Q: The target is a DRTGG domain-containing protein.

Target sequence: MKLQSMIGLLQATPVTVNDPYIAFKEYLYVSCTDLMSDALAMICTNPAQTILLTGLANGQALRTAEMMDINVIILCRNKTLSEDNIDLATSMEMNVFTTSLPMFEAVGVLYKEGLKTATRNDDQNI

Starting binder: HDEEFEEELREEAEELAEEVWELFKEDARRNDFKDDEKAFEKTLREAEKRLEGRGNKRLENRFFTLFLALYLEYKFELEKEKEKQ

Predicted structure:
Amino acid sequence: MKLQSMIGLLQATPVTVNDPYIAFKEYLYVSCTDLMSDALAMICTNPAQTILLTGLANGQALRTAEMMDINVIILCRNKTLSEDNIDLATSMEMNVFTTSLPMFEAVGVLYKEGLKTATRNDDQNI
Amino acid sequence: HDEEFEEELREEAEELAEEVWELFKEDARRNDFKDDEKAFEKTLREAEKRLEGRGNKRLENRFFTLFLALYLEYKFELEKEKEKQ
């Protein structure tokens, strides 16, 4: 699904954008968690097509996405970033959006549209 | 940096976004709104040329954020109009 369509479904708005061309790129996978140690424990096989969906609006979330090679974060519950964290996002070329939806509703919307959980690597190795 | 510098940066980004947005609307209108993604990409490239040589990542970031927000709002309104038809 193109990111612009996903953003439209979530009624999300930009918090900070460093590569506006991502609106036309395809994303297929969602990593959704408020616990960044769980996010890092997952194997992300398609980071270029994965978004991080979280209610954690801080530097830890930014660094976690960077470590996973994810370039899009969607924040839940209208969370936004401080100016310092916008600067951090800029330094790593991260793109951040926010939706009013809580995580469960945001996941429900995206799952209904056919988006998959990130790190489904166990099907390949078994 | 201080509040006056941040305000000037925000105003410059808003002014550039407004200028480039008018170019986008004109190009999209000429194509009967059939190729909005190409119109957006074309006008974004024009904006990038105007930002070139400034060396100001904060200006660039503020502009990209604003310009994408305008495009997304435009697409949302366009989808609403199609649903009425």

A: Every structure and binding effect here is inferred by computation, not measured.

Q: What do the binder substitutions Arg45Lys and Glu48Phe do?

A: Arg45 grazes target Tyr21, while Glu48 rests against it and forms a hydrogen bond. Predicted affinity is lower than for the starting binder. Lys45 makes no lasting contact, and Phe48 only brushes target Pro20 and Tyr21, so the new ring apparently offers little in place of the bond.

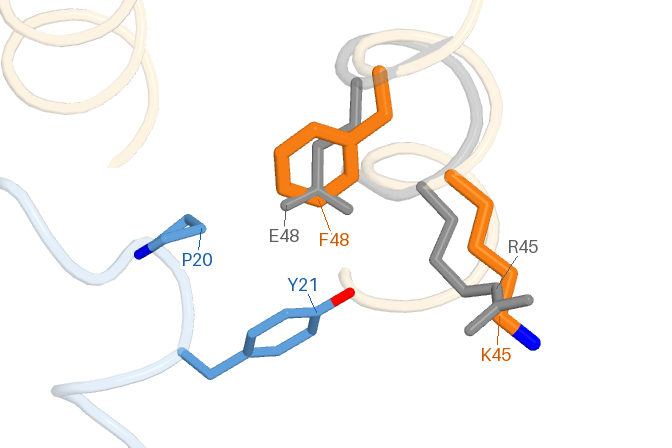
Glu48Phe and Arg45Lys beside target Pro20 and Tyr21, with old side chains gray, new ones orange and target residues blue. Only one of the repeated predictions is pictured each time, with dashes for its possible hydrogen bonds; only those that persist from model to model count as bonds in the text.

Q: What about Ala69Tyr with Phe76Gln?

A: Ala69 sits against target Pro14, and Phe76 skims target Gln11. Predicted affinity is about the same, so the starting binder remains the current lead. Tyr69 reaches target Thr13 as well as Pro14, while Gln76 makes only glancing contacts, suggesting little to gain here.

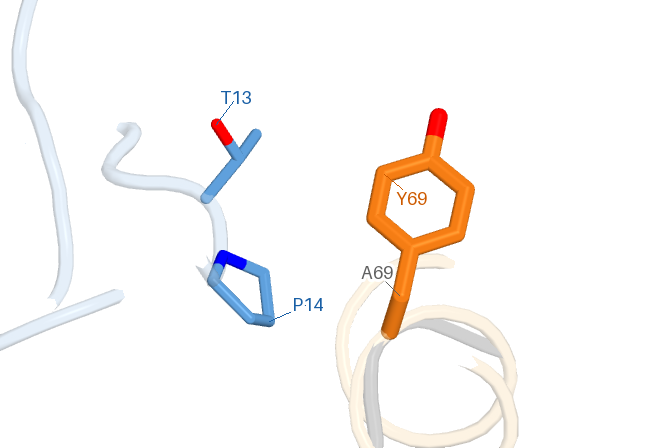
Ala69Tyr beside target Thr13 and Pro14.

Q: And Glu48Lys with Leu68Tyr?

A: Glu48 bonds to target Tyr21, and Leu68 nestles against target Val17 and Phe97. This step is predicted to diminish binding greatly. Lys48 loses steady contact, while Tyr68 adds target Ala23. A larger, more polar side chain may fit that hydrophobic patch poorly, though either substitution could be responsible.

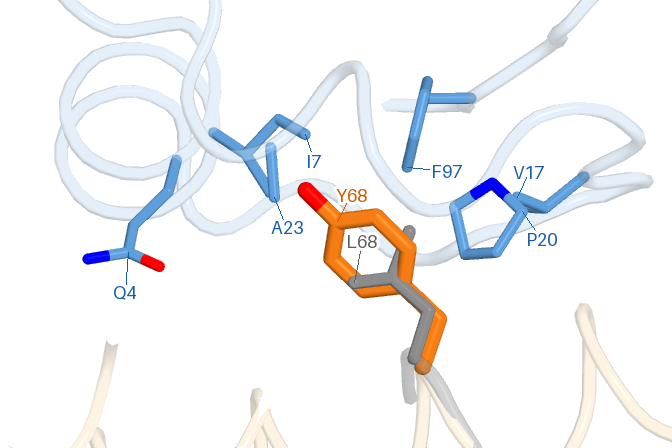
Leu68Tyr among target Val17, Ala23 and Phe97.

Q: How do Phe64Ile and Leu68Trp fare?

A: Phe64 covers target Val17, Asn18 and Pro20; Leu68 meets target Val17 and Phe97. Predicted affinity is far lower. Ile64 loses Asn18, and Trp68 adds target Ile22 and Ala23. Binder Asn61 loses its bond to the Val17 backbone, so the bulky tryptophan may be displacing the helix.

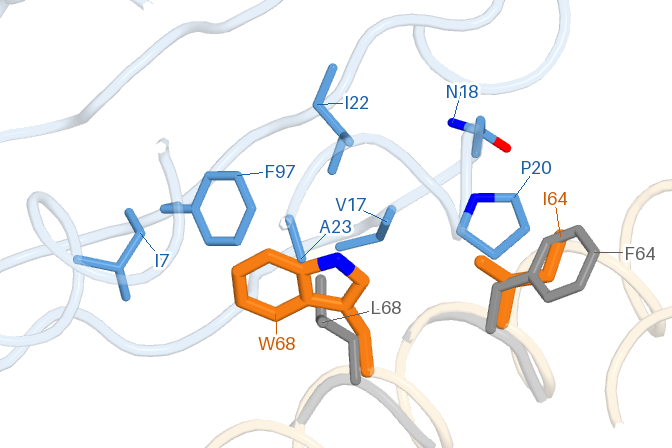
Leu68Trp and Phe64Ile near target Val17, Pro20, Ala23 and Phe97.

Q: What happens with Phe64Gly and Leu72Ile?

A: Phe64 lies over the target's Val17 region, and Leu72 touches target Gln4, Ile7 and Pro14. Predicted affinity hardly changes. Gly64 merely grazes target Pro20, and Ile72 keeps Ile7 and Pro14. The ring at 64 seems dispensable, perhaps because binder Leu68 now reaches Pro20.

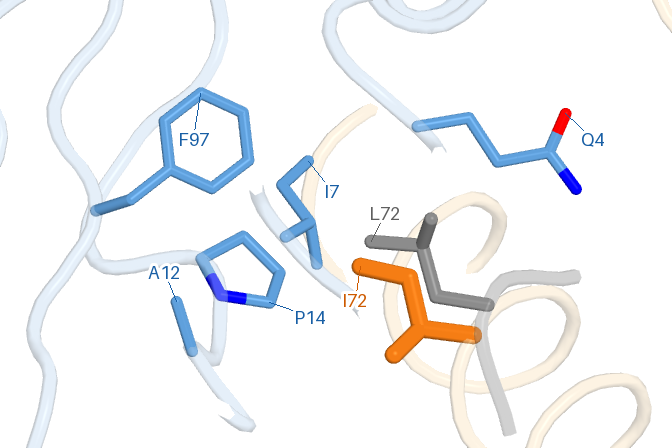
Leu72Ile beside target Gln4, Ile7 and Pro14.

Q: And Glu37Tyr with Phe40Met?

A: Both original residues touch target Phe24; Glu37 also forms a salt bridge with target Lys2 and a hydrogen bond with Gln4. Predicted binding stays roughly level. Both replacements contact target Tyr21 and Phe24, and Met40 adds Pro20, so extra packing may offset the lost polar interactions.

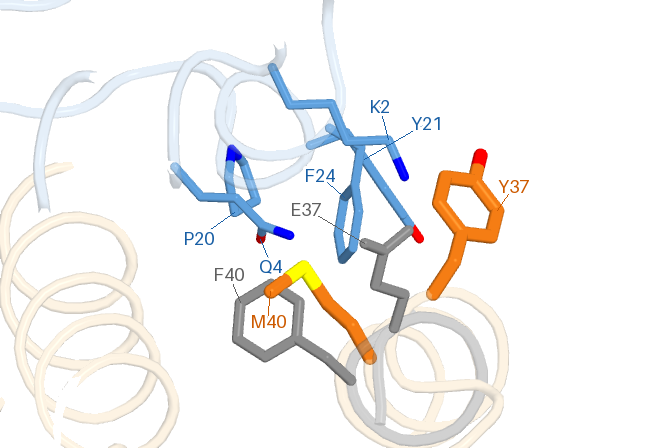
Glu37Tyr and Phe40Met near target Lys2, Gln4, Tyr21 and Phe24.

Q: What comes of Asn61His and Thr65Glu?

A: Both original residues hydrogen-bond to the target's Val17 backbone. Asn61 also bonds to target Thr16 and Asn18, while Thr65 rests on target Pro14 and Thr16. Predicted affinity is much lower. The binder cannot be placed reliably, so the new contacts are unknown. This close network probably needs short polar side chains.

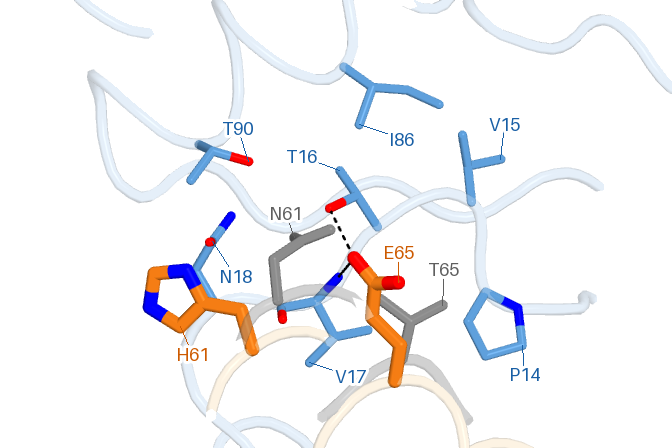
Asn61His and Thr65Glu with target Pro14, Thr16, Val17 and Asn18.

Q: What about Leu68His and Tyr71His?

A: Leu68 contacts target Val17 and Phe97; Tyr71 bonds to target Gln4 and leans on Phe24. The pair is predicted to diminish binding. His68 keeps Val17 and bonds to the target's Pro20 backbone, and His71 keeps the Gln4 bond. Neither retains its phenylalanine contact, which may explain the decline.

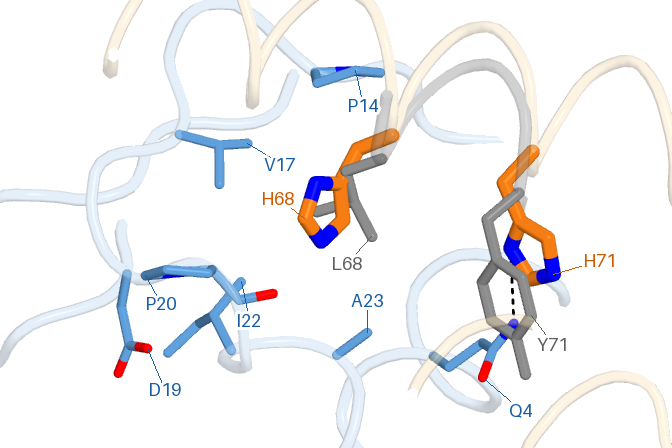
Leu68His and Tyr71His near target Gln4, Val17 and Pro20.

Q: How does Phe64Trp with Leu72Met compare?

A: Phe64 spans target Val17, Asn18 and Pro20, and Leu72 spans target Gln4, Ile7 and Pro14. Predicted affinity is lower. Trp64 loses Asn18, Met72 loses Pro14, and binder Tyr71 leaves target Phe24. The longer side chains may disturb how the helix sits.

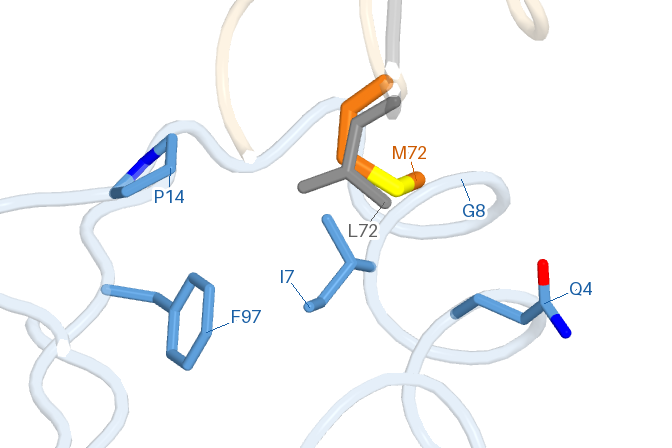
Leu72Met beside target Gln4, Ile7 and Pro14.

Q: And Glu37Gly with Ala69Glu?

A: Glu37 engages target Lys2, Gln4 and Phe24, while Ala69 meets target Pro14. This step is predicted to diminish binding. Glu69 retains Pro14, but Gly37 only brushes Phe24. Unlike tyrosine, glycine offers no packing to replace the polar bonds, a plausible cost.

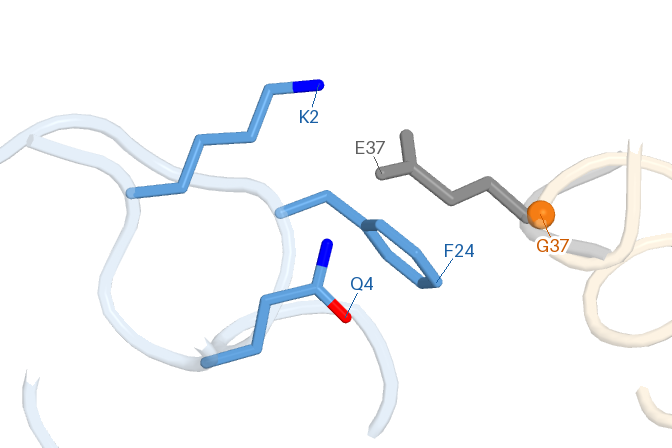
Glu37Gly beside target Lys2, Gln4 and Phe24.

Q: What do Leu44Trp and Lys75Asn do?

A: Leu44 fits against target Pro20 and Tyr21; Lys75 skims target Gln4. Predicted affinity is far lower. Both replacements keep those partners, but the bonds from binder Glu37 to Gln4 and binder Glu48 to Tyr21 disappear. The large ring may shift the second helix.

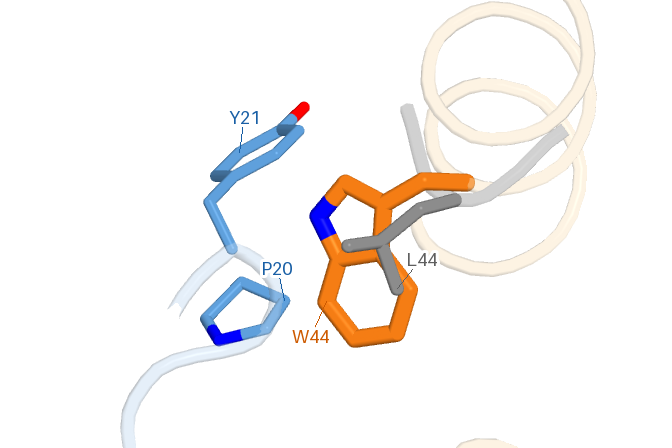
Leu44Trp beside target Pro20 and Tyr21.

Q: And Leu44Phe with Tyr71Ile?

A: Leu44 contacts target Pro20 and Tyr21, and Tyr71 contacts target Gln4 and Phe24. These substitutions are predicted to diminish binding sharply. Phe44 keeps its partners, but the same two neighboring bonds vanish, again suggesting crowding. Ile71 has no lasting contact, which may add to the loss.

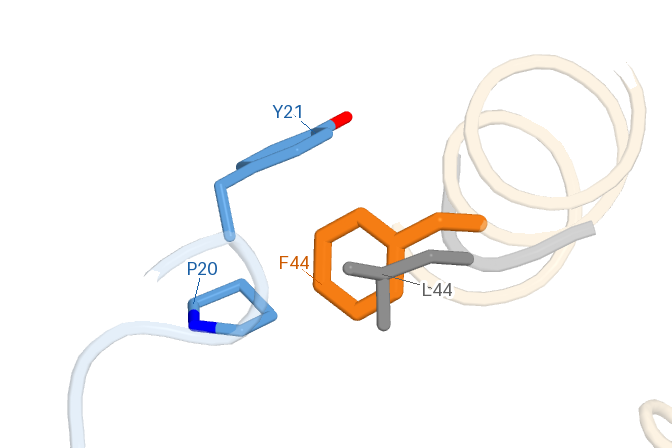
Leu44Phe beside target Pro20 and Tyr21.

Q: What about Ala69Gly and Tyr71Trp?

A: Ala69 touches target Pro14, while Tyr71 engages target Gln4 and Phe24. Predicted affinity is higher, and this becomes the current lead. Gly69 scarcely reaches Pro14; Trp71 keeps both the hydrogen bond and the packing. Its broader ring may cover Phe24 better, though neither substitution is tested alone.

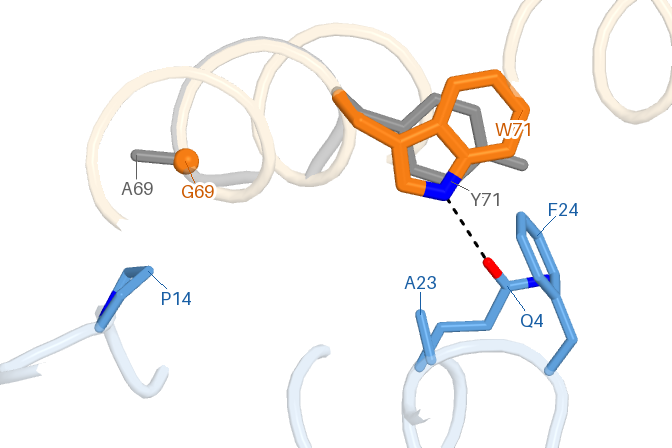
Tyr71Trp and Ala69Gly near target Gln4, Pro14 and Phe24.

Q: How do Phe64His and Phe76Glu fare?

A: Phe64 covers target Val17, Asn18 and Pro20, and Phe76 grazes target Gln11. The pair is predicted to boost binding, and both carry forward. His64 keeps Val17 and Pro20, while Glu76 still grazes Gln11. These contacts do not explain the gain.

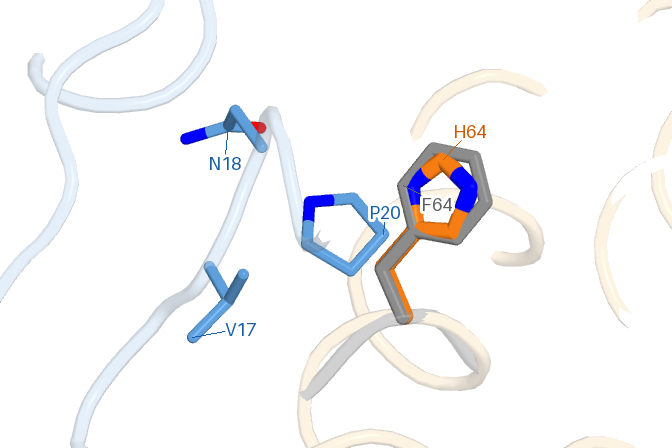
Phe64His beside target Val17, Asn18 and Pro20.

Q: And Phe5Glu with Glu41Lys?

A: Phe5 has no persistent target contact; Glu41 lies against target Tyr21 and Phe24. Predicted affinity is higher, so both substitutions join the current lead. Glu5 also lacks a partner, and Lys41 touches the same two rings, leaving the cause unclear.

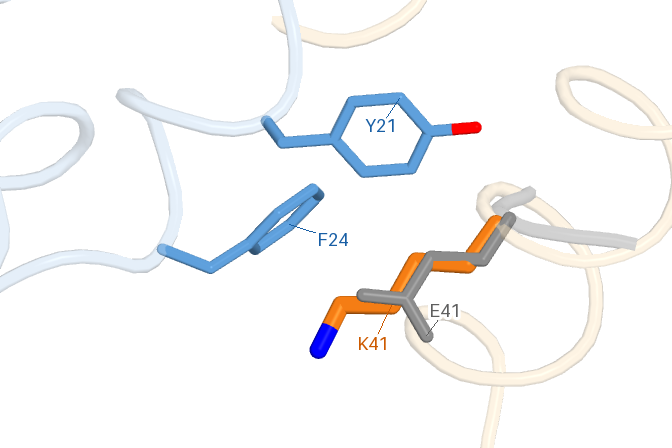
Glu41Lys beside target Tyr21 and Phe24.

Q: What happens with Glu6Arg and Arg58Lys?

A: Glu6 sits against the like-charged target Glu83, and Arg58 forms a salt bridge with target Asp87. Predicted affinity is essentially unchanged, so the current lead stays. Arg6 bridges to target Asp84 and Asp87, and Lys58 keeps Asp87. Lost hydrogen bonds to target Tyr21 and Thr16 may cancel the benefit.

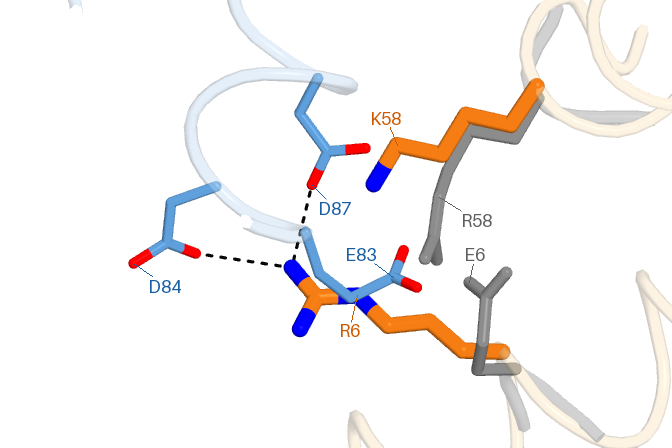
Glu6Arg and Arg58Lys near target Glu83, Asp84 and Asp87.

Q: And Glu6Arg with Leu9Ile?

A: Glu6 adjoins target Glu83, while Leu9 has no stable target partner. Predicted binding is about equal, and neither substitution is kept. Ile9 remains uninvolved, and Arg6 makes the same bridges, perhaps offset by lost bonds to target Tyr21 and Asn18.

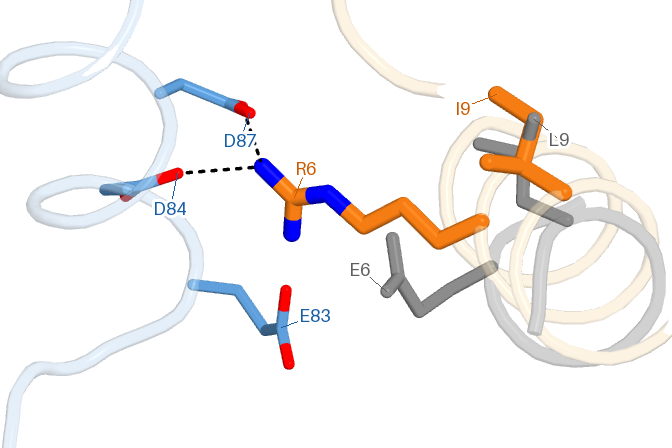
Glu6Arg and Leu9Ile with target Glu83, Asp84 and Asp87.

Q: Which design is best overall?

A: The one carrying Phe5Glu, Glu41Lys, Phe64His, Ala69Gly, Tyr71Trp and Phe76Glu. Its predicted affinity is far higher than the starting binder's, and its interface is modelled with confidence.

Final binder: HDEEEEEELREEAEELAEEVWELFKEDARRNDFKDDEKAFKKTLREAEKRLEGRGNKRLENRFHTLFLGLWLEYKEELEKEKEKQ

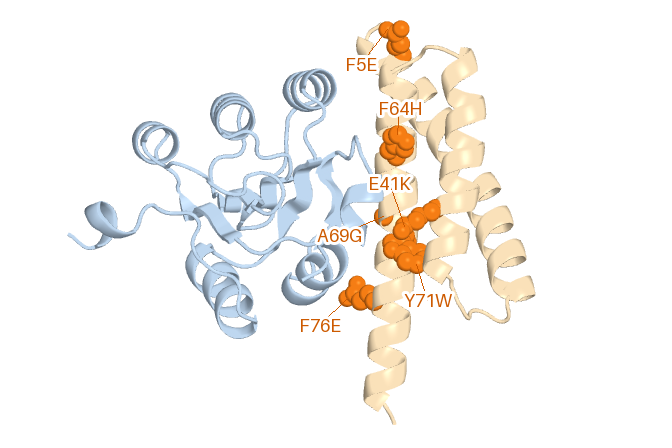
The final complex, with the target pale blue, the binder pale orange and side chains that differ from the start as orange spheres.

Q: What does this target want from a binder?

A: On the binder's third helix, the predictions favor short polar Asn61 and Thr65, which bond to the target's Val17 backbone. They favor aliphatic Leu68 against target Val17 and Phe97, and leucine or isoleucine at 72 against target Ile7 and Pro14. Position 71 suits a large aromatic that can both bond to target Gln4 and cover Phe24, as tryptophan does.

On the second helix, binder Phe40, Lys41 and Leu44 supply nonpolar surface for the target's Pro20, Tyr21 and Phe24 patch, flanked by polar contacts from binder Glu37 and Glu48. Binder Arg10, Arg58 and Arg62 pair with target Glu83 or Asp87, though another arginine brings no net predicted gain.

Because substitutions come in pairs, individual preferences remain inferences. Binder positions 64, 69 and 76 appear fairly tolerant. The predictions disfavor rings at 44 or 68, larger side chains at 61 and 65 together, smaller ones at 71, and giving up polar contacts without gaining packing in return.